Side-chain changes in a minibinder for bacterial MsrB

The starting design is a 64-residue minibinder that lays two helices against a surface made mostly of loops on bacterial peptide methionine sulfoxide reductase MsrB.

Target sequence: MIGEDASTAQQSDSLVQSINQRFLKKDSESLKQALTPLQYEVTQHAGTEPPFRNEYWDHHAEGIYVDIVSGEPLFASVHKFNSGTGWPSFYRPISEQYMQFKTDYELWMPRTEVRSRYADSHLGHVFNDGPAPTGLRYCINSASLKFIAKQDMQAAGYGEWLALFESDAQS

Starting binder sequence: NEEDEKKVEKYEIDLHELAELFGRMQEKKDKGEITEEQDKMREEALKNFFRLFKKFIKFLKTLP

Computed backbone of the complex, before any changes:
Amino acid sequence: MIGEDASTAQQSDSLVQSINQRFLKKDSESLKQALTPLQYEVTQHAGTEPPFRNEYWDHHAEGIYVDIVSGEPLFASVHKFNSGTGWPSFYRPISEQYMQFKTDYELWMPRTEVRSRYADSHLGHVFNDGPAPTGLRYCINSASLKFIAKQDMQAAGYGEWLALFESDAQS
Amino acid sequence: NEEDEKKVEKYEIDLHELAELFGRMQEKKDKGEITEEQDKMREEALKNFFRLFKKFIKFLKTLP
Repeated sequence: MIGEDASTAQQSDSLVQSINQRFLKKDSESLKQALTPLQYEVTQHAGTEPPFRNEYWDHHAEGIYVDIVSGEPLFASVHKFNSGTGWPSFYRPISEQYMQFKTDYELWMPRTEVRSRYADSHLGHVFNDGPAPTGLRYCINSASLKFIAKQDMQAAGYGEWLALFESDAQS
Repeated sequence: NEEDEKKVEKYEIDLHELAELFGRMQEKKDKGEITEEQDKMREEALKNFFRLFKKFIKFLKTLP
């Protein structure tokens, strides 16, 4: 244990670096071609989609929500709740490693903006008025997300997150 | 025109966000479950709602 296997450590570092490179952001021209105008405006220019007129505000299927730009895993259905606000809401992310937080003053008051770490996509905001166990409400634009149904997760390369749907999985 | 329609939609979205923030915090206040930080957020949301609403009304008066 203390005498690390240098070959094993090198393989582990290469695997982590390879996984992180999987989520590299495409150039602006490629994004304009791949995204709808609304998706581009929301993710790249911090736009906000209309409430109650977006894909996932009333979506209840089991699965995960990944960044529409990079595919990095952001939110899971097991953390989704009905906030009544007209946007999809989650009480925590899949992992904070994929999150960035910035102060936003657009409405003449400080709010905490949430962005994806690798794509640097605008996702929405997080508030402290959410439910247990976290007390948090991640209020997220559907235009920043792509849903991967639970049954498709393994084939799409997200098998490591299937543990979220096991009865004894915590957090 | 489409530019004016997009601007109207922006006002409506922003006003909705402020109203929802106020309403959620007001519900906590009514139940005696509000923190001092949340109560401050509630007051700021209401103040900014009326500030933005006045701007929206002025904008609507400029439309044909």

Helix 1 runs past target P51, T85, W87 and D129, while helix 2 lies along target W108 and M109. All structures and outcomes here are computed rather than measured. Each step changes the parent, meaning the best binder so far.

1. Q: In helix 1, L18 rests on target L107, while R24 forms a salt bridge with target D129 and hydrogen bonds to the backbone of target S83 and D129. What do L18E and R24A do?
A: The modelled interface deteriorates sharply, and the binder cannot be placed reliably. A charge at a hydrophobic contact and the loss of arginine's polar bonds may both contribute. The start remains the parent.

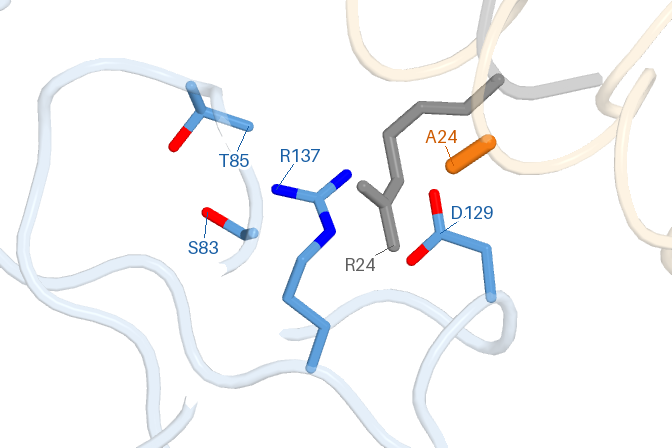
R24A near target S83, T85, D129 and R137, with the old side chain gray, the new one orange and target residues blue. Each close-up shows one of several predicted models, with close polar atoms joined by dashes; some don't hold up in repeat predictions, and the text doesn't count them.

2. Q: Binder H16 touches target P51 and W87 and hydrogen bonds to the target T85 backbone. Binder R24 pairs with target D129, close to target R137. How do H16Y and R24N fare?
A: The modelled interface improves, and both changes carry forward. Y16 keeps histidine's contacts and adds packing against target T85, while N24 hydrogen bonds to target D129. The larger ring, relief of repulsion from target R137, or both could be responsible.

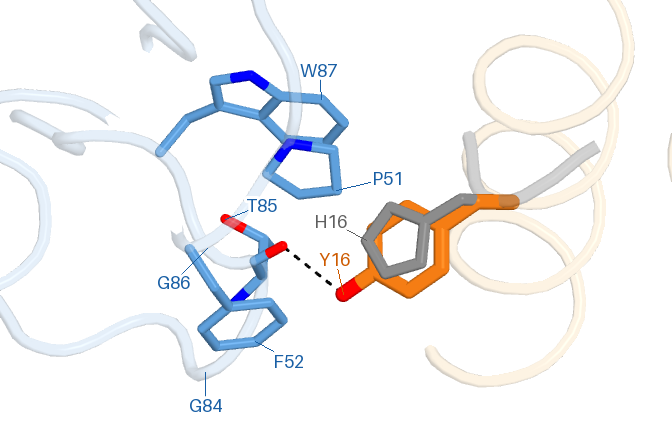
H16Y with target P51, F52, T85 and W87.

3. Q: Binder L18 meets target L107, and Q38 in helix 2 lies against target N128, hydrogen bonding to its backbone. What follows from L18M and Q38T?
A: The modelled interface deteriorates, so the parent stays. M18 still meets target L107, and T38 bonds to target N128, though no longer through the backbone. Farther away, binder E9 loses its salt bridge with target R53. Threonine's shorter reach or methionine's flexibility may loosen the fit.

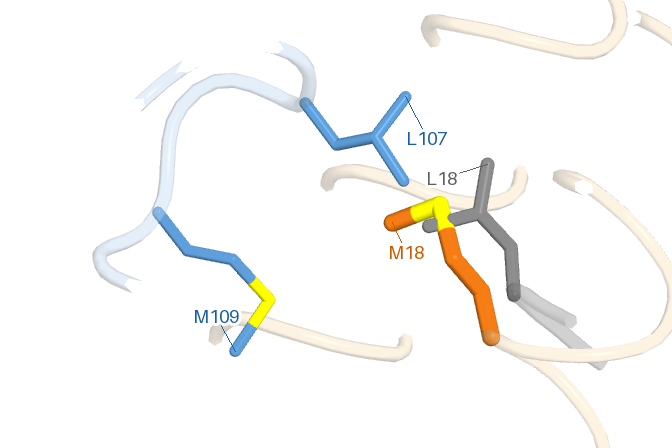
L18M beside target L107 and M109.

4. Q: Two binder amides hydrogen bond to the target backbone, Q38 at N128 and N48 at L107 and W108. What happens with Q38Y and N48M?
A: The modelled interface deteriorates greatly, leaving no dependable binding position. Losing the amides probably removes bonds that locate helix 2, although the two effects cannot be separated.

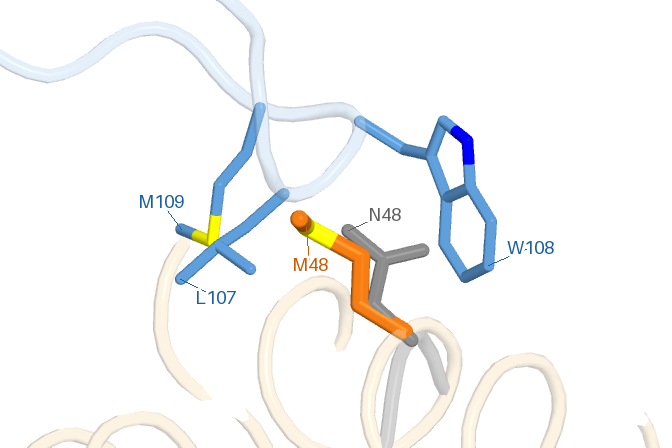
N48M, overlaid on the parent's pose, with target L107, W108 and M109.

5. Q: Binder Y16 sits against target P51, T85 and W87, and R51 in helix 2 leans on target W108. What is the effect of Y16K and R51K?
A: There is a large deterioration in the modelled interface, and the binder's placement becomes uncertain. Trading a ring for a flexible, charged chain at 16 seems the likelier cause, since R51K preserves both charge and a long side chain.

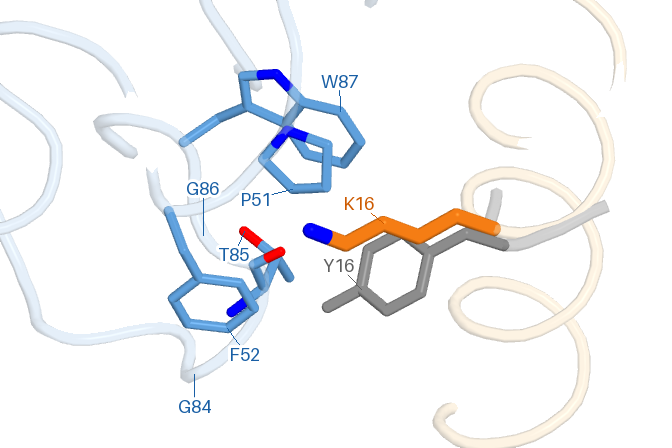
Y16K, overlaid on the parent's pose, with target P51, T85 and W87.

6. Q: K10 in helix 1 only grazes target E106, while E44 in helix 2 contacts target M109. How does the design respond to K10I and E44R?
A: Its modelled interface deteriorates severely, with no trustworthy arrangement to inspect. Removing a positive charge near target E106 could matter, as could reversing the charge at 44.

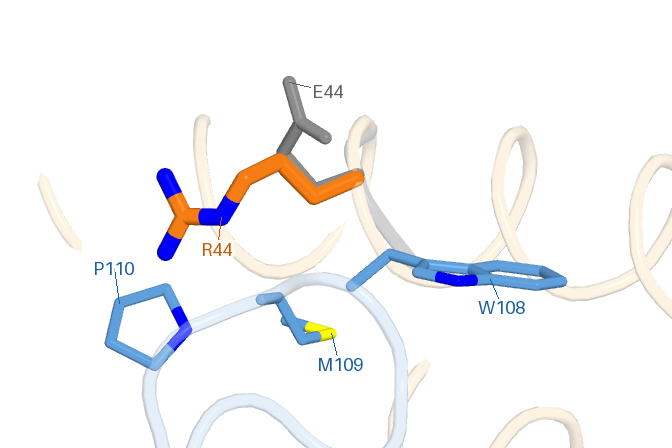
E44R, overlaid on the parent's pose, with target W108, M109 and P110.

7. Q: Binder Y16 contacts target P51, T85 and W87, and L21 on the same helix touches target M109 and F127. What do Y16M and L21M bring?
A: The modelled interface deteriorates markedly. M21 keeps leucine's partners, and M16 still reaches target P51 and W87 but loses both the packing and the backbone hydrogen bond at target T85. That loss is a plausible cause, though L21M may share responsibility.

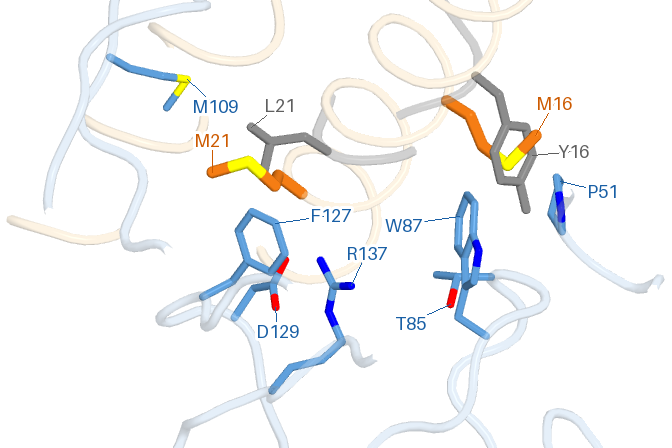
Y16M and L21M with target P51, T85, W87, M109 and F127.

8. Q: Binder K10 brushes target E106, while E17 in helix 1 rests on target W87 and forms a salt bridge with target R111. What comes of K10R and E17H?
A: The modelled interface deteriorates steeply, and no reliable pose emerges. K10R conserves charge, so suspicion falls mainly on histidine, which cannot offer target R111 a negative partner.

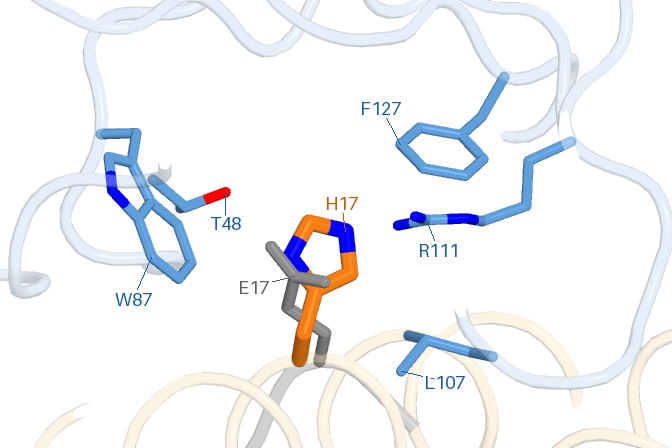
E17H among target T48, W87, L107, R111 and F127.

9. Q: E20 in helix 1 lies against target T85. What does E20I do on its own?
A: It improves the modelled interface and becomes part of the parent. I20 keeps the T85 contact, while binder I13 trades target P50 for W87 and binder L21 loses target F127. A nonpolar side chain probably suits this spot, where glutamate was packing without a salt bridge.

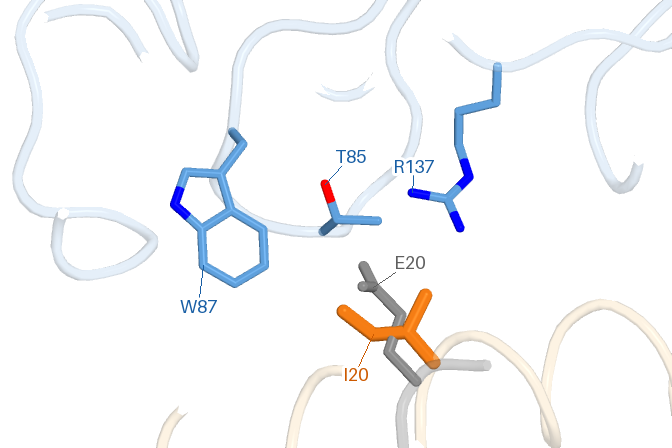
E20I with target T85, W87 and R137.

10. Q: Binder R51 leans on target W108. How does R51K fare alone?
A: The modelled interface is essentially unchanged, and the parent is kept. K51 also lies against the tryptophan, suggesting that either long, positive side chain serves. This points further toward Y16K as the problem in step 5.

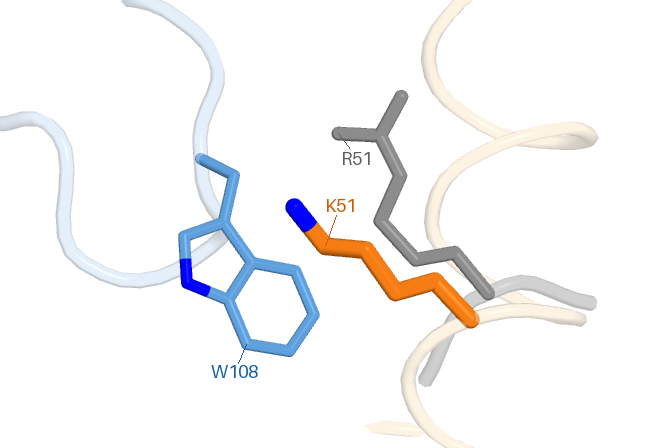
R51K beside target W108.

11. Q: Binder Q38 hydrogen bonds to the target N128 backbone, and binder R51 contacts target W108. Where do Q38R and R51G lead?
A: They lead to a large deterioration of the modelled interface. R38 keeps the backbone bond, but G51 makes no lasting contact with the target. Lost tryptophan packing and glycine's tendency to destabilize helices are likely factors, although Q38R is not cleared.

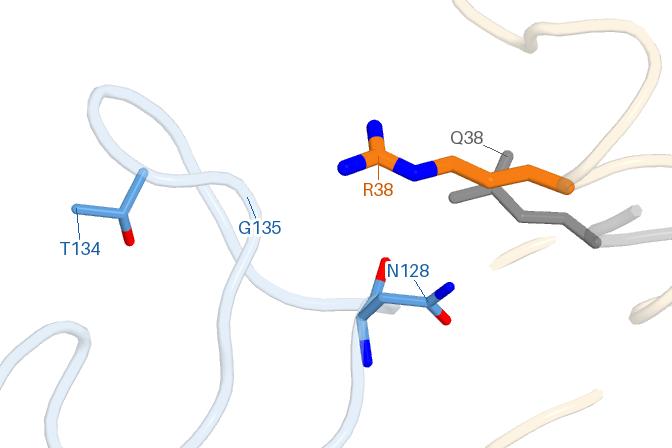
Q38R with target N128, T134 and G135.

12. Q: K28 in helix 1 rests against target D129. What is the result of K28R?
A: The modelled interface holds about level, so the parent retains lysine. R28 keeps that contact and adds a hydrogen bond to the target G130 backbone. Such a bond may gain little if it merely replaces one to water.

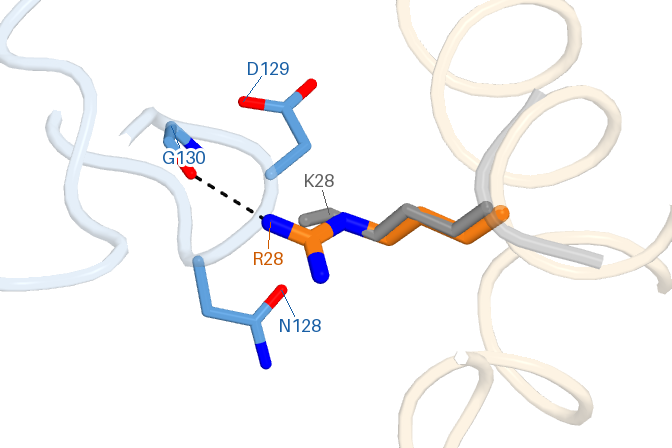
K28R near target N128, D129 and G130.

13. Q: D14 in helix 1 sits against target L107. What happens with D14T?
A: The modelled interface deteriorates. T14 makes only glancing contact with target E106 and L107, and binder M41 replaces binder A45 against target M109. Branched threonine may fit less well here, weakening the contact with this loop.

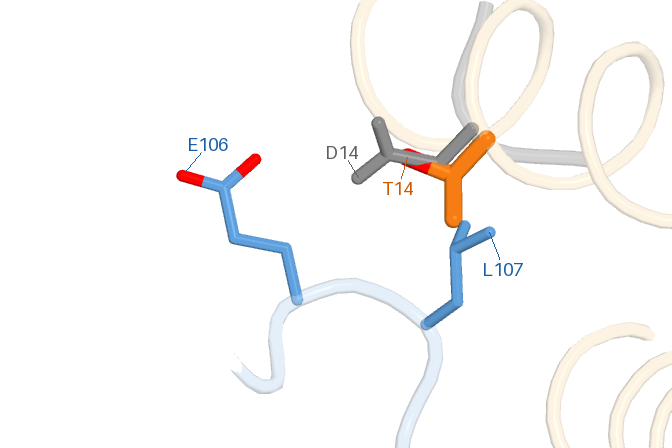
D14T beside target E106 and L107.

14. Q: Binder Y16 engages target P51, T85 and W87, whereas M41 in helix 2 just skims target M109 and N128. How do Y16S and M41L turn out?
A: The modelled interface deteriorates heavily. L41 remains peripheral, S16 has no persistent target contact, and binder E17 loses its packing against target W87. Serine is probably too small to stand in for the ring.

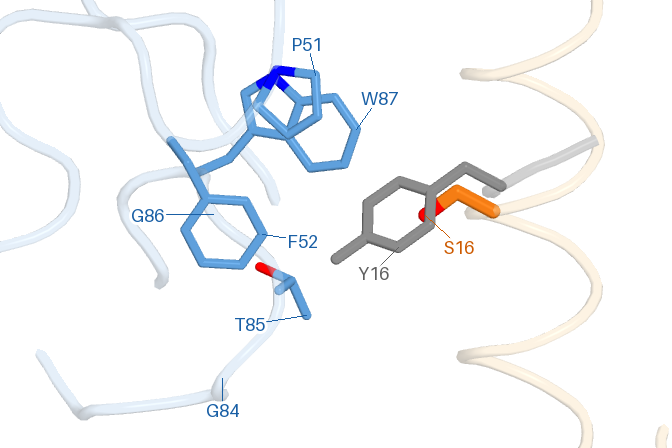
Y16S with target P51, F52, T85 and W87.

15. Q: In helix 1, I13 touches target T48 and W87, and L18 touches target L107. What do I13L and L18F produce?
A: They leave the modelled interface much as it was, and neither is kept. L13 has the same partners, and F18 adds target M109 while binder L21 and A45 lose it. Packing appears to be redistributed with little net gain.

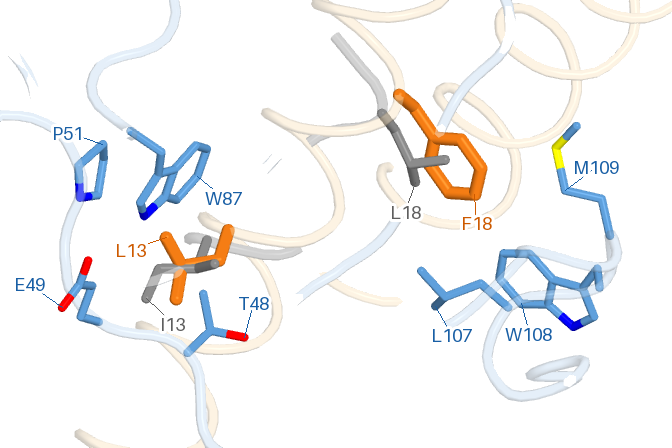
I13L and L18F with target T48, W87, L107 and M109.

16. Q: Binder I20 contacts target T85. What is the effect of I20L?
A: The modelled interface stays about the same, and isoleucine remains. L20 reaches target W87 as well as T85, while binder I13 loses its W87 contact. Either aliphatic side chain seems adequate at 20.

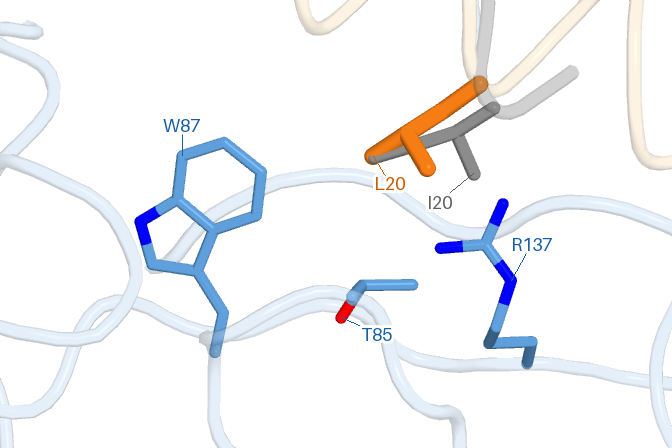
I20L near target T85, W87 and R137.

17. Q: M25 in helix 1 lies against target N128 and D129, and binder E44 against target M109. What follows from M25L and E44Y?
A: The modelled interface improves, and both changes are kept. L25 retains only target D129, while Y44 spans target M109 and P110. Binder L21 regains target F127, though binder N48 loses its bond to the target L107 backbone. An aromatic ring plausibly suits the methionine and proline surface, but neither change is tested alone.

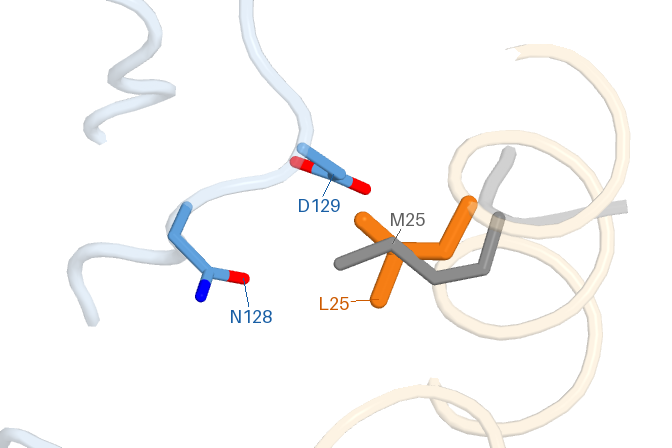
M25L beside target N128 and D129.

The best design overall carries H16Y, E20I, R24N, M25L and E44Y, and its modelled interface is confidently predicted and greatly improved over the start.

Final binder sequence: NEEDEKKVEKYEIDLYELAILFGNLQEKKDKGEITEEQDKMREYALKNFFRLFKKFIKFLKTLP

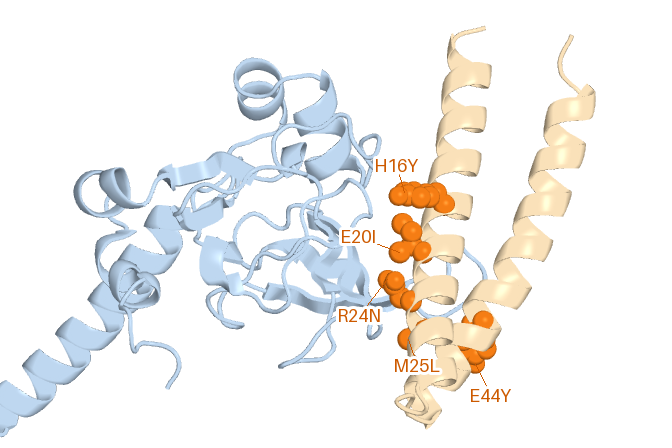
The whole final complex, with the target pale blue, the binder pale orange and side chains that differ from the start as orange spheres.

On helix 1, the predictions favor tyrosine at 16 against target P51, T85 and W87, and isoleucine or leucine at 20 against target T85. Only the gain at 20 is isolated by a single change. Hydrophobic side chains at binder 13, 18, 21 and 25 complete this face. The favored polar residues are aspartate at 14 beside target L107, glutamate at 17 paired with target R111, and asparagine at 24 bonded to target D129.

On helix 2, the predictions favor glutamine at 38 for the target N128 backbone, tyrosine at 44 over target M109 and P110, and asparagine at 48 with arginine or lysine at 51 against target W108. Binder L52 and K55 also flank that tryptophan.

The predictions argue against threonine at 14 and, with the caution owed to paired changes, against removing the ring at 16, the negative charge at 17 or the amides at 38 and 48. The same caution applies to avoiding glutamate at 18, arginine at 44 and glycine at 51. An extra contact alone does not ensure better predicted binding.